# A minibinder on the helices and loop of an Oceanobacillus phage tail protein

The surface covered by this binder belongs to a phage tail protein from Oceanobacillus, and the sequence used may be just one domain of it. Several helices and an exposed loop form the site, presenting a stretch of hydrophobic side chains with acidic and basic residues around it. The 92-residue minibinder lay across it with its first helix, while its second helix reached the loop.

Target sequence: MKITLYKPQKVDGENKRKESIYKIPFVSARHHRKLLEYEQTIDYTEMTLEDTDELVGFVCDVFGNQFTIDEFYDGVPSHELVSVIGDVFFYVRTGKDPKEVKEEGNEEGKS

Starting binder sequence: HKNLNPKERKERIKELKIQIDLRYFGIGLAAEYAADDIYILNEQIKALDGGDTERKAEIEERIEQVKEKFEETKNIIEEHIAEAEKELAELQ

This is the structural model for those sequences.
Amino acid sequence: MKITLYKPQKVDGENKRKESIYKIPFVSARHHRKLLEYEQTIDYTEMTLEDTDELVGFVCDVFGNQFTIDEFYDGVPSHELVSVIGDVFFYVRTGKDPKEVKEEGNEEGKS
Amino acid sequence: HKNLNPKERKERIKELKIQIDLRYFGIGLAAEYAADDIYILNEQIKALDGGDTERKAEIEERIEQVKEKFEETKNIIEEHIAEAEKELAELQ
């Protein structure tokens, strides 16, 4: 599974974005266990900024820390934040890329 | 709201806006997780032998429980959003 970050890059005083593509190198049982801990500890009805940072830190860890939390926040399109986190959760739980599986059109999990 | 000084009012408005954003974020994550649970459970059904009707019924009940839990979570969050939006409107 891969993601694209649109990292800020200054060229001749102009603000531009460089596309950087990262692949998940290896998902361990520790990553899966950590996700189970989040199910027990994060209250979706009363989420905090600290909860959000914890989940983004988990995304960085799953990608082998090829990018920092700040690079992720600066590089992910604002409207994709939730879906990127959700895609990582699915990949950690199943070993399947949700963009390849759910785009085949027969899944009942959405609505 | 009428007894807040200008600094306290501005800080409360900022706090309410952050709370609303976080609550929409929470709905989104809860929805993604529920969708993924249902996918996983449907894959378990597909792996069953066709004669294992009792196990299939157990998994289908779990799917309904996931849906019900998500709707409950969403309803709680939406109530909190509505309360925050009401207070925000009174302060602006």

All structures and binding changes here come from a model's assessment of each variant, and none was measured. Each step made its substitutions in the best design so far and was compared with that design.

## The target-facing side of the first helix

Step 1 was Leu29Pro + Asp37Met. Binder Leu29 had rested against target Tyr44, Met47, Val82 and Ile85, and Asp37 had formed a salt bridge with target Arg93. With this pair, predicted binding suffered badly. The variant could not be placed reliably on the target. Proline lacks the backbone NH that a helix needs and may have distorted the binding face, although methionine also ruled out the salt bridge. The starting design stayed.

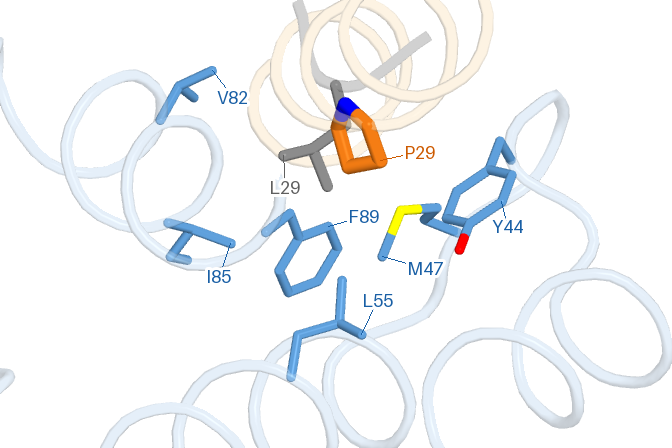
Leu29Pro near target Tyr44, Met47, Val82 and Ile85, with the old side chain gray, the new one orange and target residues blue. Each close-up shows one of several predicted models, with close polar atoms joined by dashes; the text follows the consensus of the predictions, so the two can differ.

Step 2 tried Asp36Glu + Glu43Met. Binder Asp36 had touched target Phe90 and paired with Lys102, while Glu43 had paired with target Lys96. The variant's modelled binding fell far short of the best design so far. Glu36 reached target Phe89, Phe90 and Arg93, but Met43 found no lasting partner, and binder Leu29 lost target Val82 and Ile85. The longer acid may have won its local contacts by shifting the helix away from hydrophobic ones.

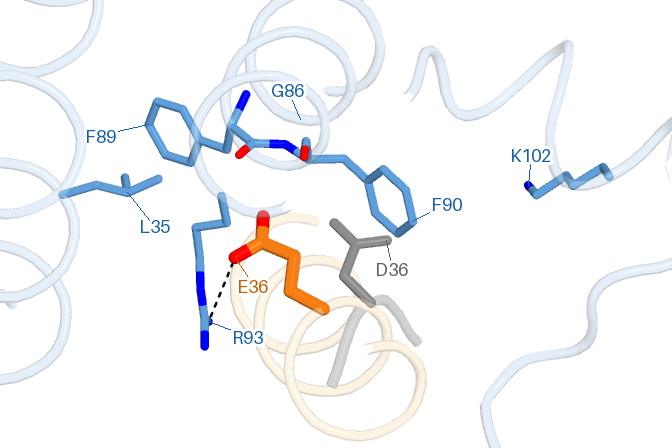
Asp36Glu with target Phe89, Phe90, Arg93 and Lys102.

Step 3 was Phe25Leu + Ile40Val. Binder Phe25 had sat among target Met47, Thr52, Leu81, Val82 and Ile85, and Ile40 had leaned on target Arg93 and Thr94. The prediction flagged a loss of affinity. Leu25 kept only target Thr52 and Val82, and Val40 just grazed Thr94. Both substitutions preserved hydrophobic character while removing bulk, so poorer filling of the surface is the likely explanation, though the share of each is unknown.

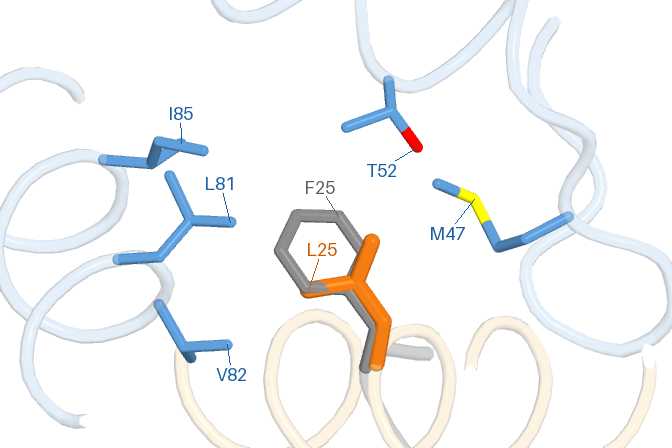
Phe25Leu among target Met47, Thr52, Leu81, Val82 and Ile85.

Step 4 combined Gly28Arg + Tyr39Ile. Binder Gly28 had only brushed target Val82, whereas Tyr39 had covered target Phe90 and Val101 and hydrogen-bonded to Lys96. What the pair produced was much weaker predicted binding. Arg28 met target Val82 and the backbone of His79, while Ile39 retained Phe90 alone. Isoleucine has neither tyrosine's reach nor its hydroxyl, which could explain the result, but so could fitting a large charged residue where glycine had been.

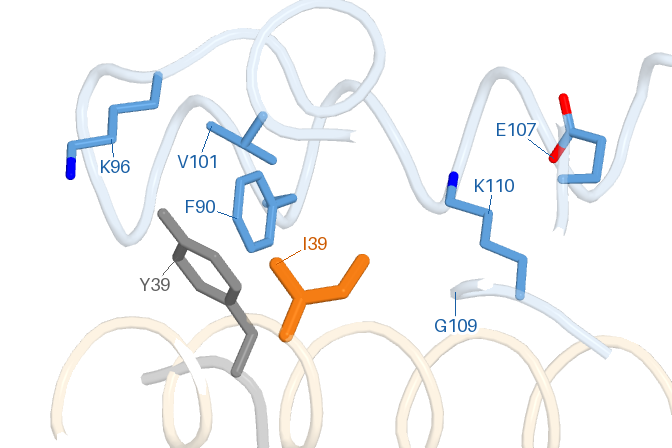
Tyr39Ile beside target Phe90, Lys96 and Val101.

## The second helix and neighbouring first-helix positions

Step 5, still on the starting design, was Thr73Lys. This second-helix threonine had made only glancing contact with target Tyr44 and Thr45. As for computed binding, it was essentially unaffected. Lys73 settled against target Thr45 but formed no salt bridge, suggesting that the position had room for a long side chain and little use for its charge.

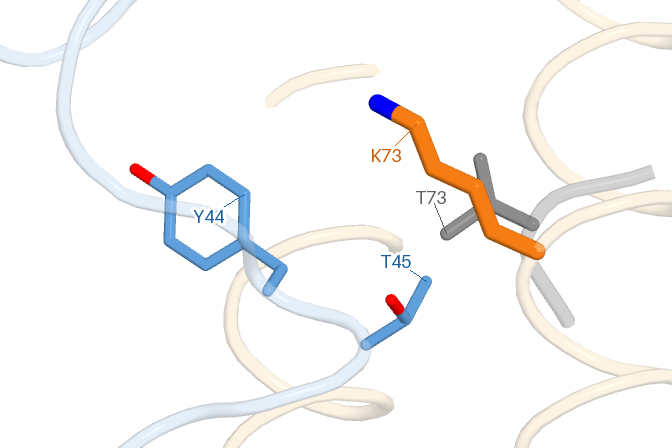
Thr73Lys next to target Tyr44 and Thr45.

Step 6 introduced Ala35Leu + Ile38Tyr at two first-helix positions that had no consistent contact with the target. The variant's predicted binding paralleled that of the best design so far. Neither larger side chain engaged the target. Binder Glu43 lost its salt bridge to target Lys96, which suggests that this pairing contributed little. The substitutions were not kept.

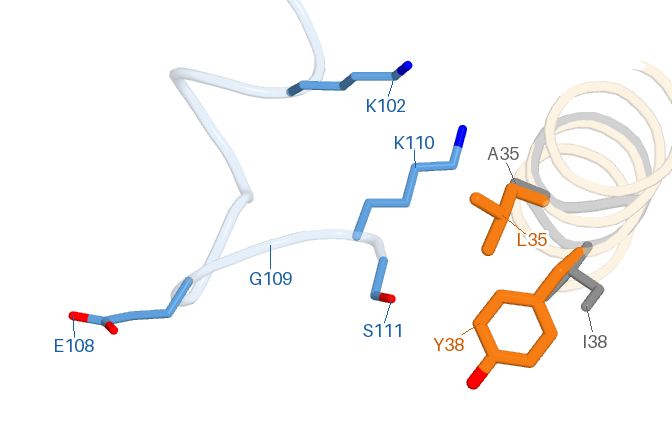
Ala35Leu + Ile38Tyr with target Lys102, Glu108, Gly109 and Lys110.

Step 7 was Glu32Asp + His80Asn. Binder Glu32 had sat near the like charge of target Asp87, and His80, on the second helix, had hydrogen-bonded to target Glu46. The prediction pointed to no real change in affinity. Asp32 no longer crowded Asp87 but only skimmed target Val82, Ser83 and Gly86, while Asn80 preserved the hydrogen bond. Any relief of repulsion was apparently too small to register, and the pair was dropped.

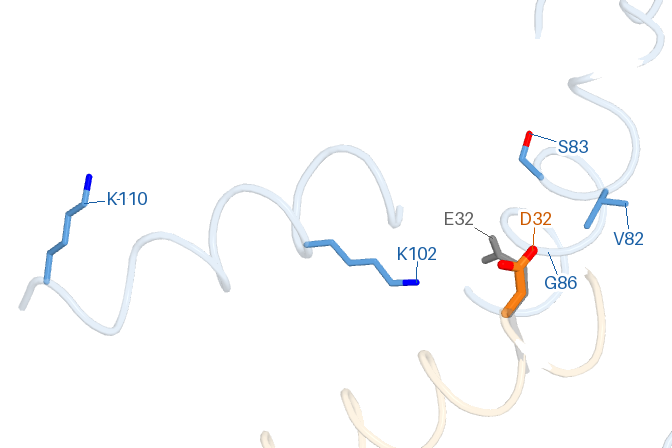
Glu32Asp near target Val82, Ser83 and Gly86.

Step 8 paired Asp36Thr + Ile77Asn, one on each helix. Binder Asp36 had contacted target Phe90 and Lys102, and Ile77 had rested on target Thr45. What these substitutions produced was tighter predicted binding, and the variant became the best design so far. Thr36 gave up the Lys102 salt bridge and lay against target Phe90 and Arg93. Asn77 kept Thr45 and added a hydrogen bond to the backbone of target Tyr44, while binder Arg23 gained one to the backbone of Thr45. A compact neutral residue may suit the aromatic neighbour better than an acid, and the new bonds may have secured the loop. Neither substitution was tested alone.

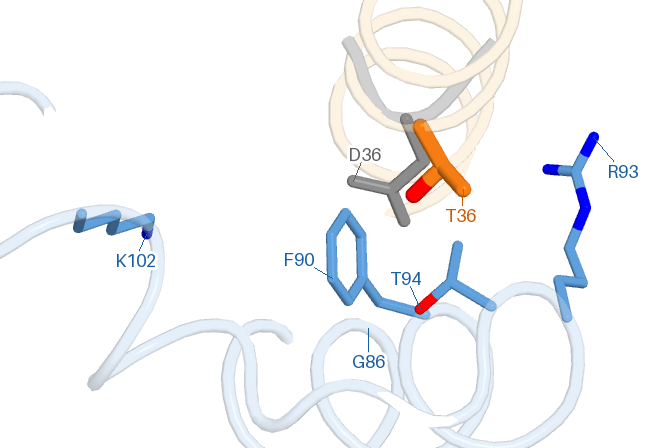
Asp36Thr with target Phe90, Arg93, Thr94 and Lys102.

Step 9 applied Phe25Tyr + Ile76Glu to that design. Binder Phe25 had occupied the hydrophobic pocket around target Met47, Leu81 and Ile85, and second-helix Ile76 had touched target Thr45. On this pair, modelled binding suffered severely. No dependable bound arrangement emerged, so there were no new contacts to read. Burying a hydroxyl in a largely nonpolar pocket is one plausible cost, and replacing a hydrophobic contact with a charge is another.

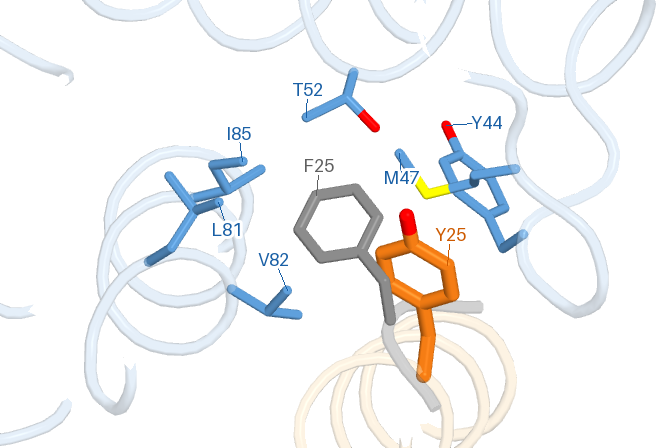
Phe25Tyr with target Met47, Thr52, Leu81, Val82 and Ile85.

## The charged rim and the target's C-terminal tail

Step 10 was Glu32Arg + Glu43Val. Binder Glu32 had lain on target Gly86, still close to Asp87, and Glu43 by then scarcely reached target Lys96. The variant's expected binding roughly matched the best design so far, and it was not adopted. Arg32 formed a salt bridge with target Asp87 and a hydrogen bond to the backbone of Ser83, while Val43 made no persistent contact. Binder Tyr33 also shifted, trading its hydrogen bonds with target Glu39 and Arg93 for one with Tyr44, so gains and losses may have cancelled.

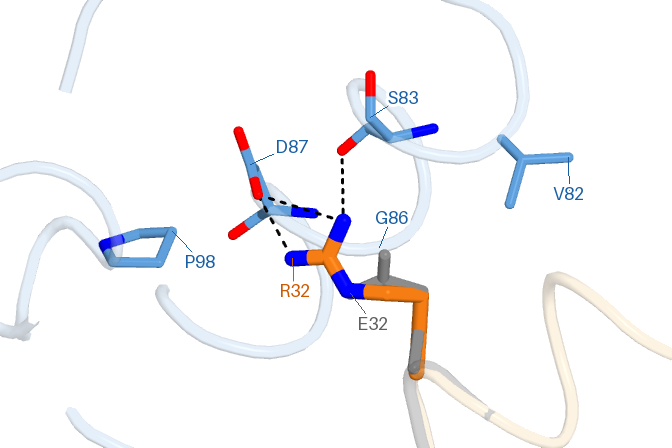
Glu32Arg beside target Ser83, Gly86 and Asp87.

Step 11 made the single substitution Tyr33Lys. The binder's tyrosine had lain against target Glu39 and Arg93, hydrogen-bonding to the first and, through its own backbone, to the second. The prediction flagged an affinity gain, and Lys33 was carried forward. It touched only target Glu39, but binder Glu32 and Ala35 picked up target Lys110, and binder Ile40 gained contact with Arg93. A positive charge near Glu39 may have helped, although no salt bridge appeared there. A more flexible side chain may also have let the helix settle better.

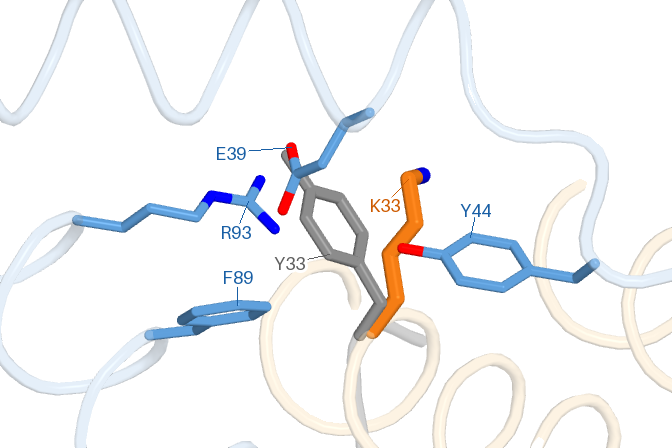
Tyr33Lys among target Glu39, Tyr44, Phe89 and Arg93.

Step 12 was Lys46Ser, farther along the first helix, where the lysine had made marginal contact with target Asn106. What it produced was practically unaltered binding in the model, so Lys46 stayed. Ser46 had no regular partner, and the contacts from binder Glu32 and Ala35 to target Lys110 disappeared. Their loss at no evident cost suggests that they were not the main reason for the previous step's result.

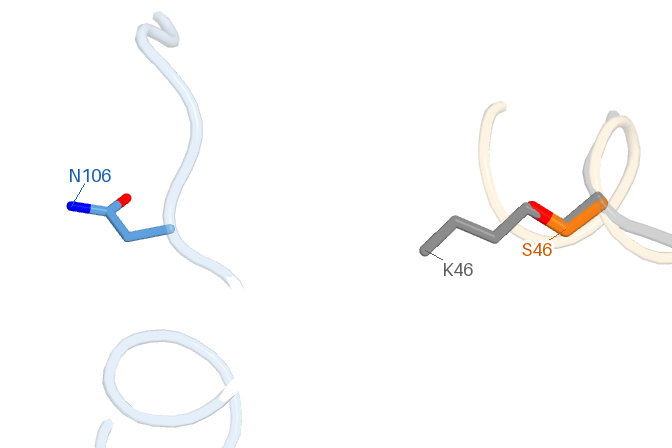
Lys46Ser near target Asn106.

Step 13 tried Thr36Ile, where the binder's threonine had been resting on target Phe90 and Arg93. In this case, predicted binding was largely unaffected. Ile36 kept both neighbours and added target Phe89, while the Lys110 contacts again vanished. Both residues are neutral and beta-branched, and the extra hydrophobic surface seemingly offered no net advantage. Thr36 was retained.

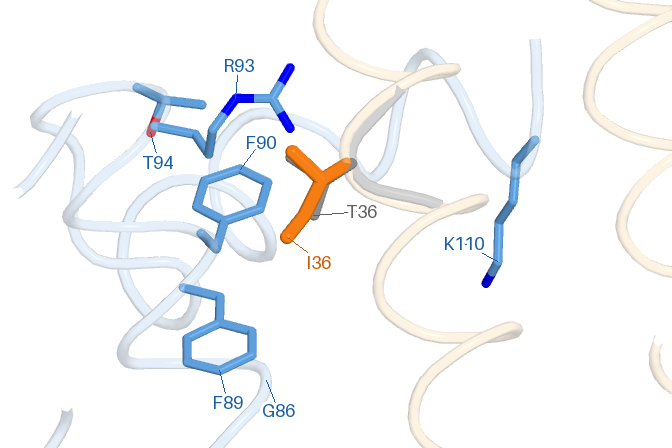
Thr36Ile with target Phe89, Phe90 and Arg93.

## The target's Tyr44 loop and adjoining pocket

Step 14 was Gly26Tyr + Thr73Trp. Binder Gly26 had lightly touched target Tyr44 and Met47, and Thr73 had by then settled against target Tyr44 and Thr45. The variant's computed binding underperformed the best design so far. Trp73 kept the same partners, and Tyr26 pressed against target Met47 and Thr48, hydrogen-bonding to their backbones. However, binder Leu22 lost both of those residues and Phe25 lost Met47. The added bulk probably displaced packing that was worth more than the new contacts.

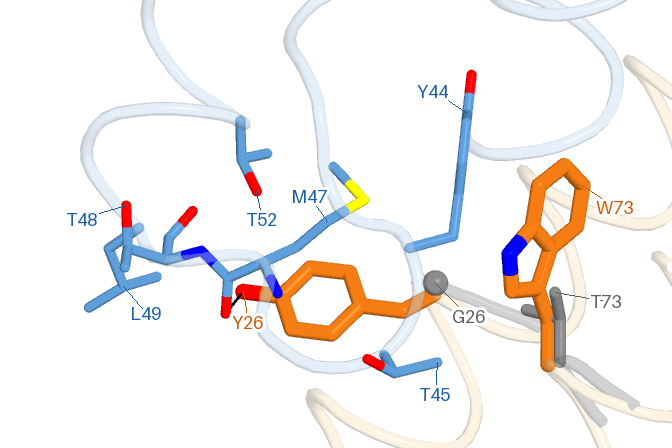
Gly26Tyr + Thr73Trp beside target Tyr44, Thr45, Met47 and Thr48.

Step 15 combined Leu22Pro + Phe25Asp. Binder Leu22 had covered target Met47, Thr48 and Leu49, next to Phe25 in its pocket. The prediction signalled a large loss of affinity, and the model gave no trustworthy placement of the binder. Proline could have disrupted the helix, and aspartate would have put a short, charged side chain in hydrophobic surroundings. Either might have been enough.

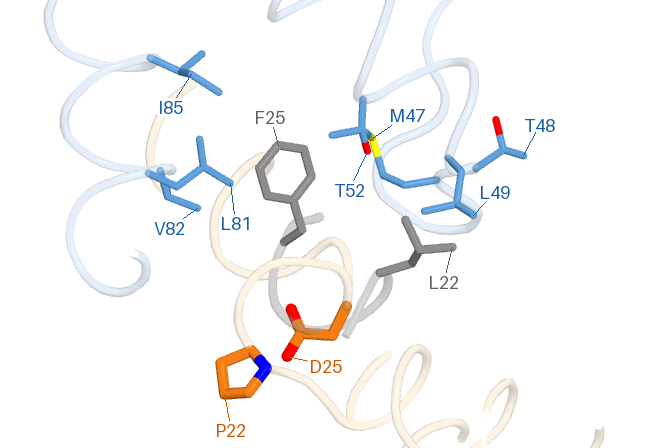
Leu22Pro + Phe25Asp laid onto the earlier design's pose, with target Met47, Thr48, Leu49, Leu81 and Ile85.

Step 16 was Leu29Ile + Ala35Ser. Binder Leu29 had been touching target Tyr44 and Ile85, and Ala35 had touched target Lys110. What the pair produced was about the same predicted binding, and it was not kept. Ile29 held both of leucine's partners, while Ser35 had no stable contact. Position 29 apparently accepted a different hydrophobic shape of the same size.

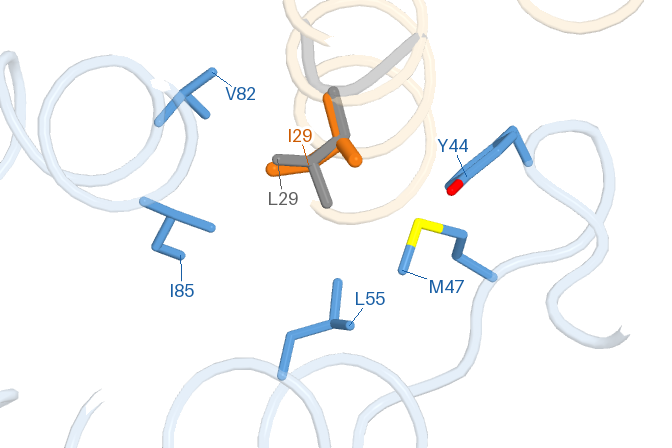
Leu29Ile among target Tyr44, Met47, Val82 and Ile85.

## The interface as a whole

The overall best was the design from step 11, carrying Tyr33Lys + Asp36Thr + Ile77Asn. Its predicted binding was far better than that of the starting design, and its interface was modelled with confidence.

Final binder sequence: HKNLNPKERKERIKELKIQIDLRYFGIGLAAEKAATDIYILNEQIKALDGGDTERKAEIEERIEQVKEKFEETKNINEEHIAEAEKELAELQ

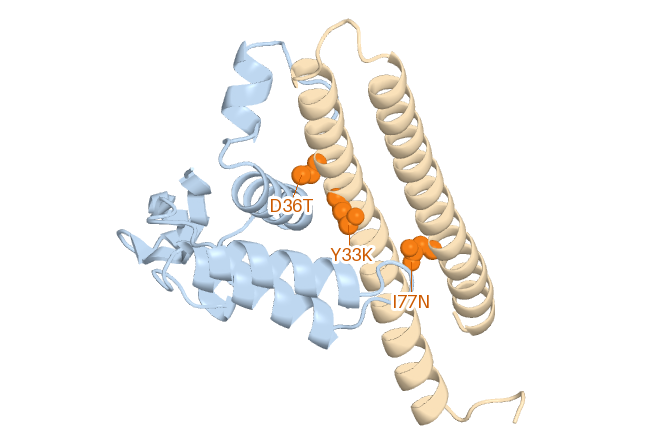
The whole final complex, with the target pale blue, the binder pale orange and the side chains that differ from the start as orange spheres.

The predictions favored an unbroken first helix with two groups of hydrophobic contacts. In one, binder Leu22, Phe25 and a leucine or isoleucine at 29 covered the region around target Tyr44, Met47 and Ile85. In the other, binder Tyr39 and Ile40 covered target Phe90, Arg93 and Thr94. Every variant that replaced Phe25 fared worse, although each carried a second substitution.

Between those groups, the model preferred lysine to tyrosine at binder position 33, facing target Glu39. It also favored a neutral, branched residue at 36 together with asparagine at 77, which could bond to the target loop's backbone. Binder Arg23 and Asp37 retained salt bridges to target Glu46 and Arg93, though their individual worth was never isolated. Substitutions at binder positions 32, 35, 38, 46 and 80 made little apparent difference.

On these predictions, the things to avoid were proline in the first helix, a smaller or more polar residue at 25, trimming at 39 or 40, a longer acid at 36, and bulky replacements for Gly26 or Gly28. All of those cautions were inferred from paired substitutions. New contacts tended not to pay when they came at the expense of the packing around target Met47 and Ile85.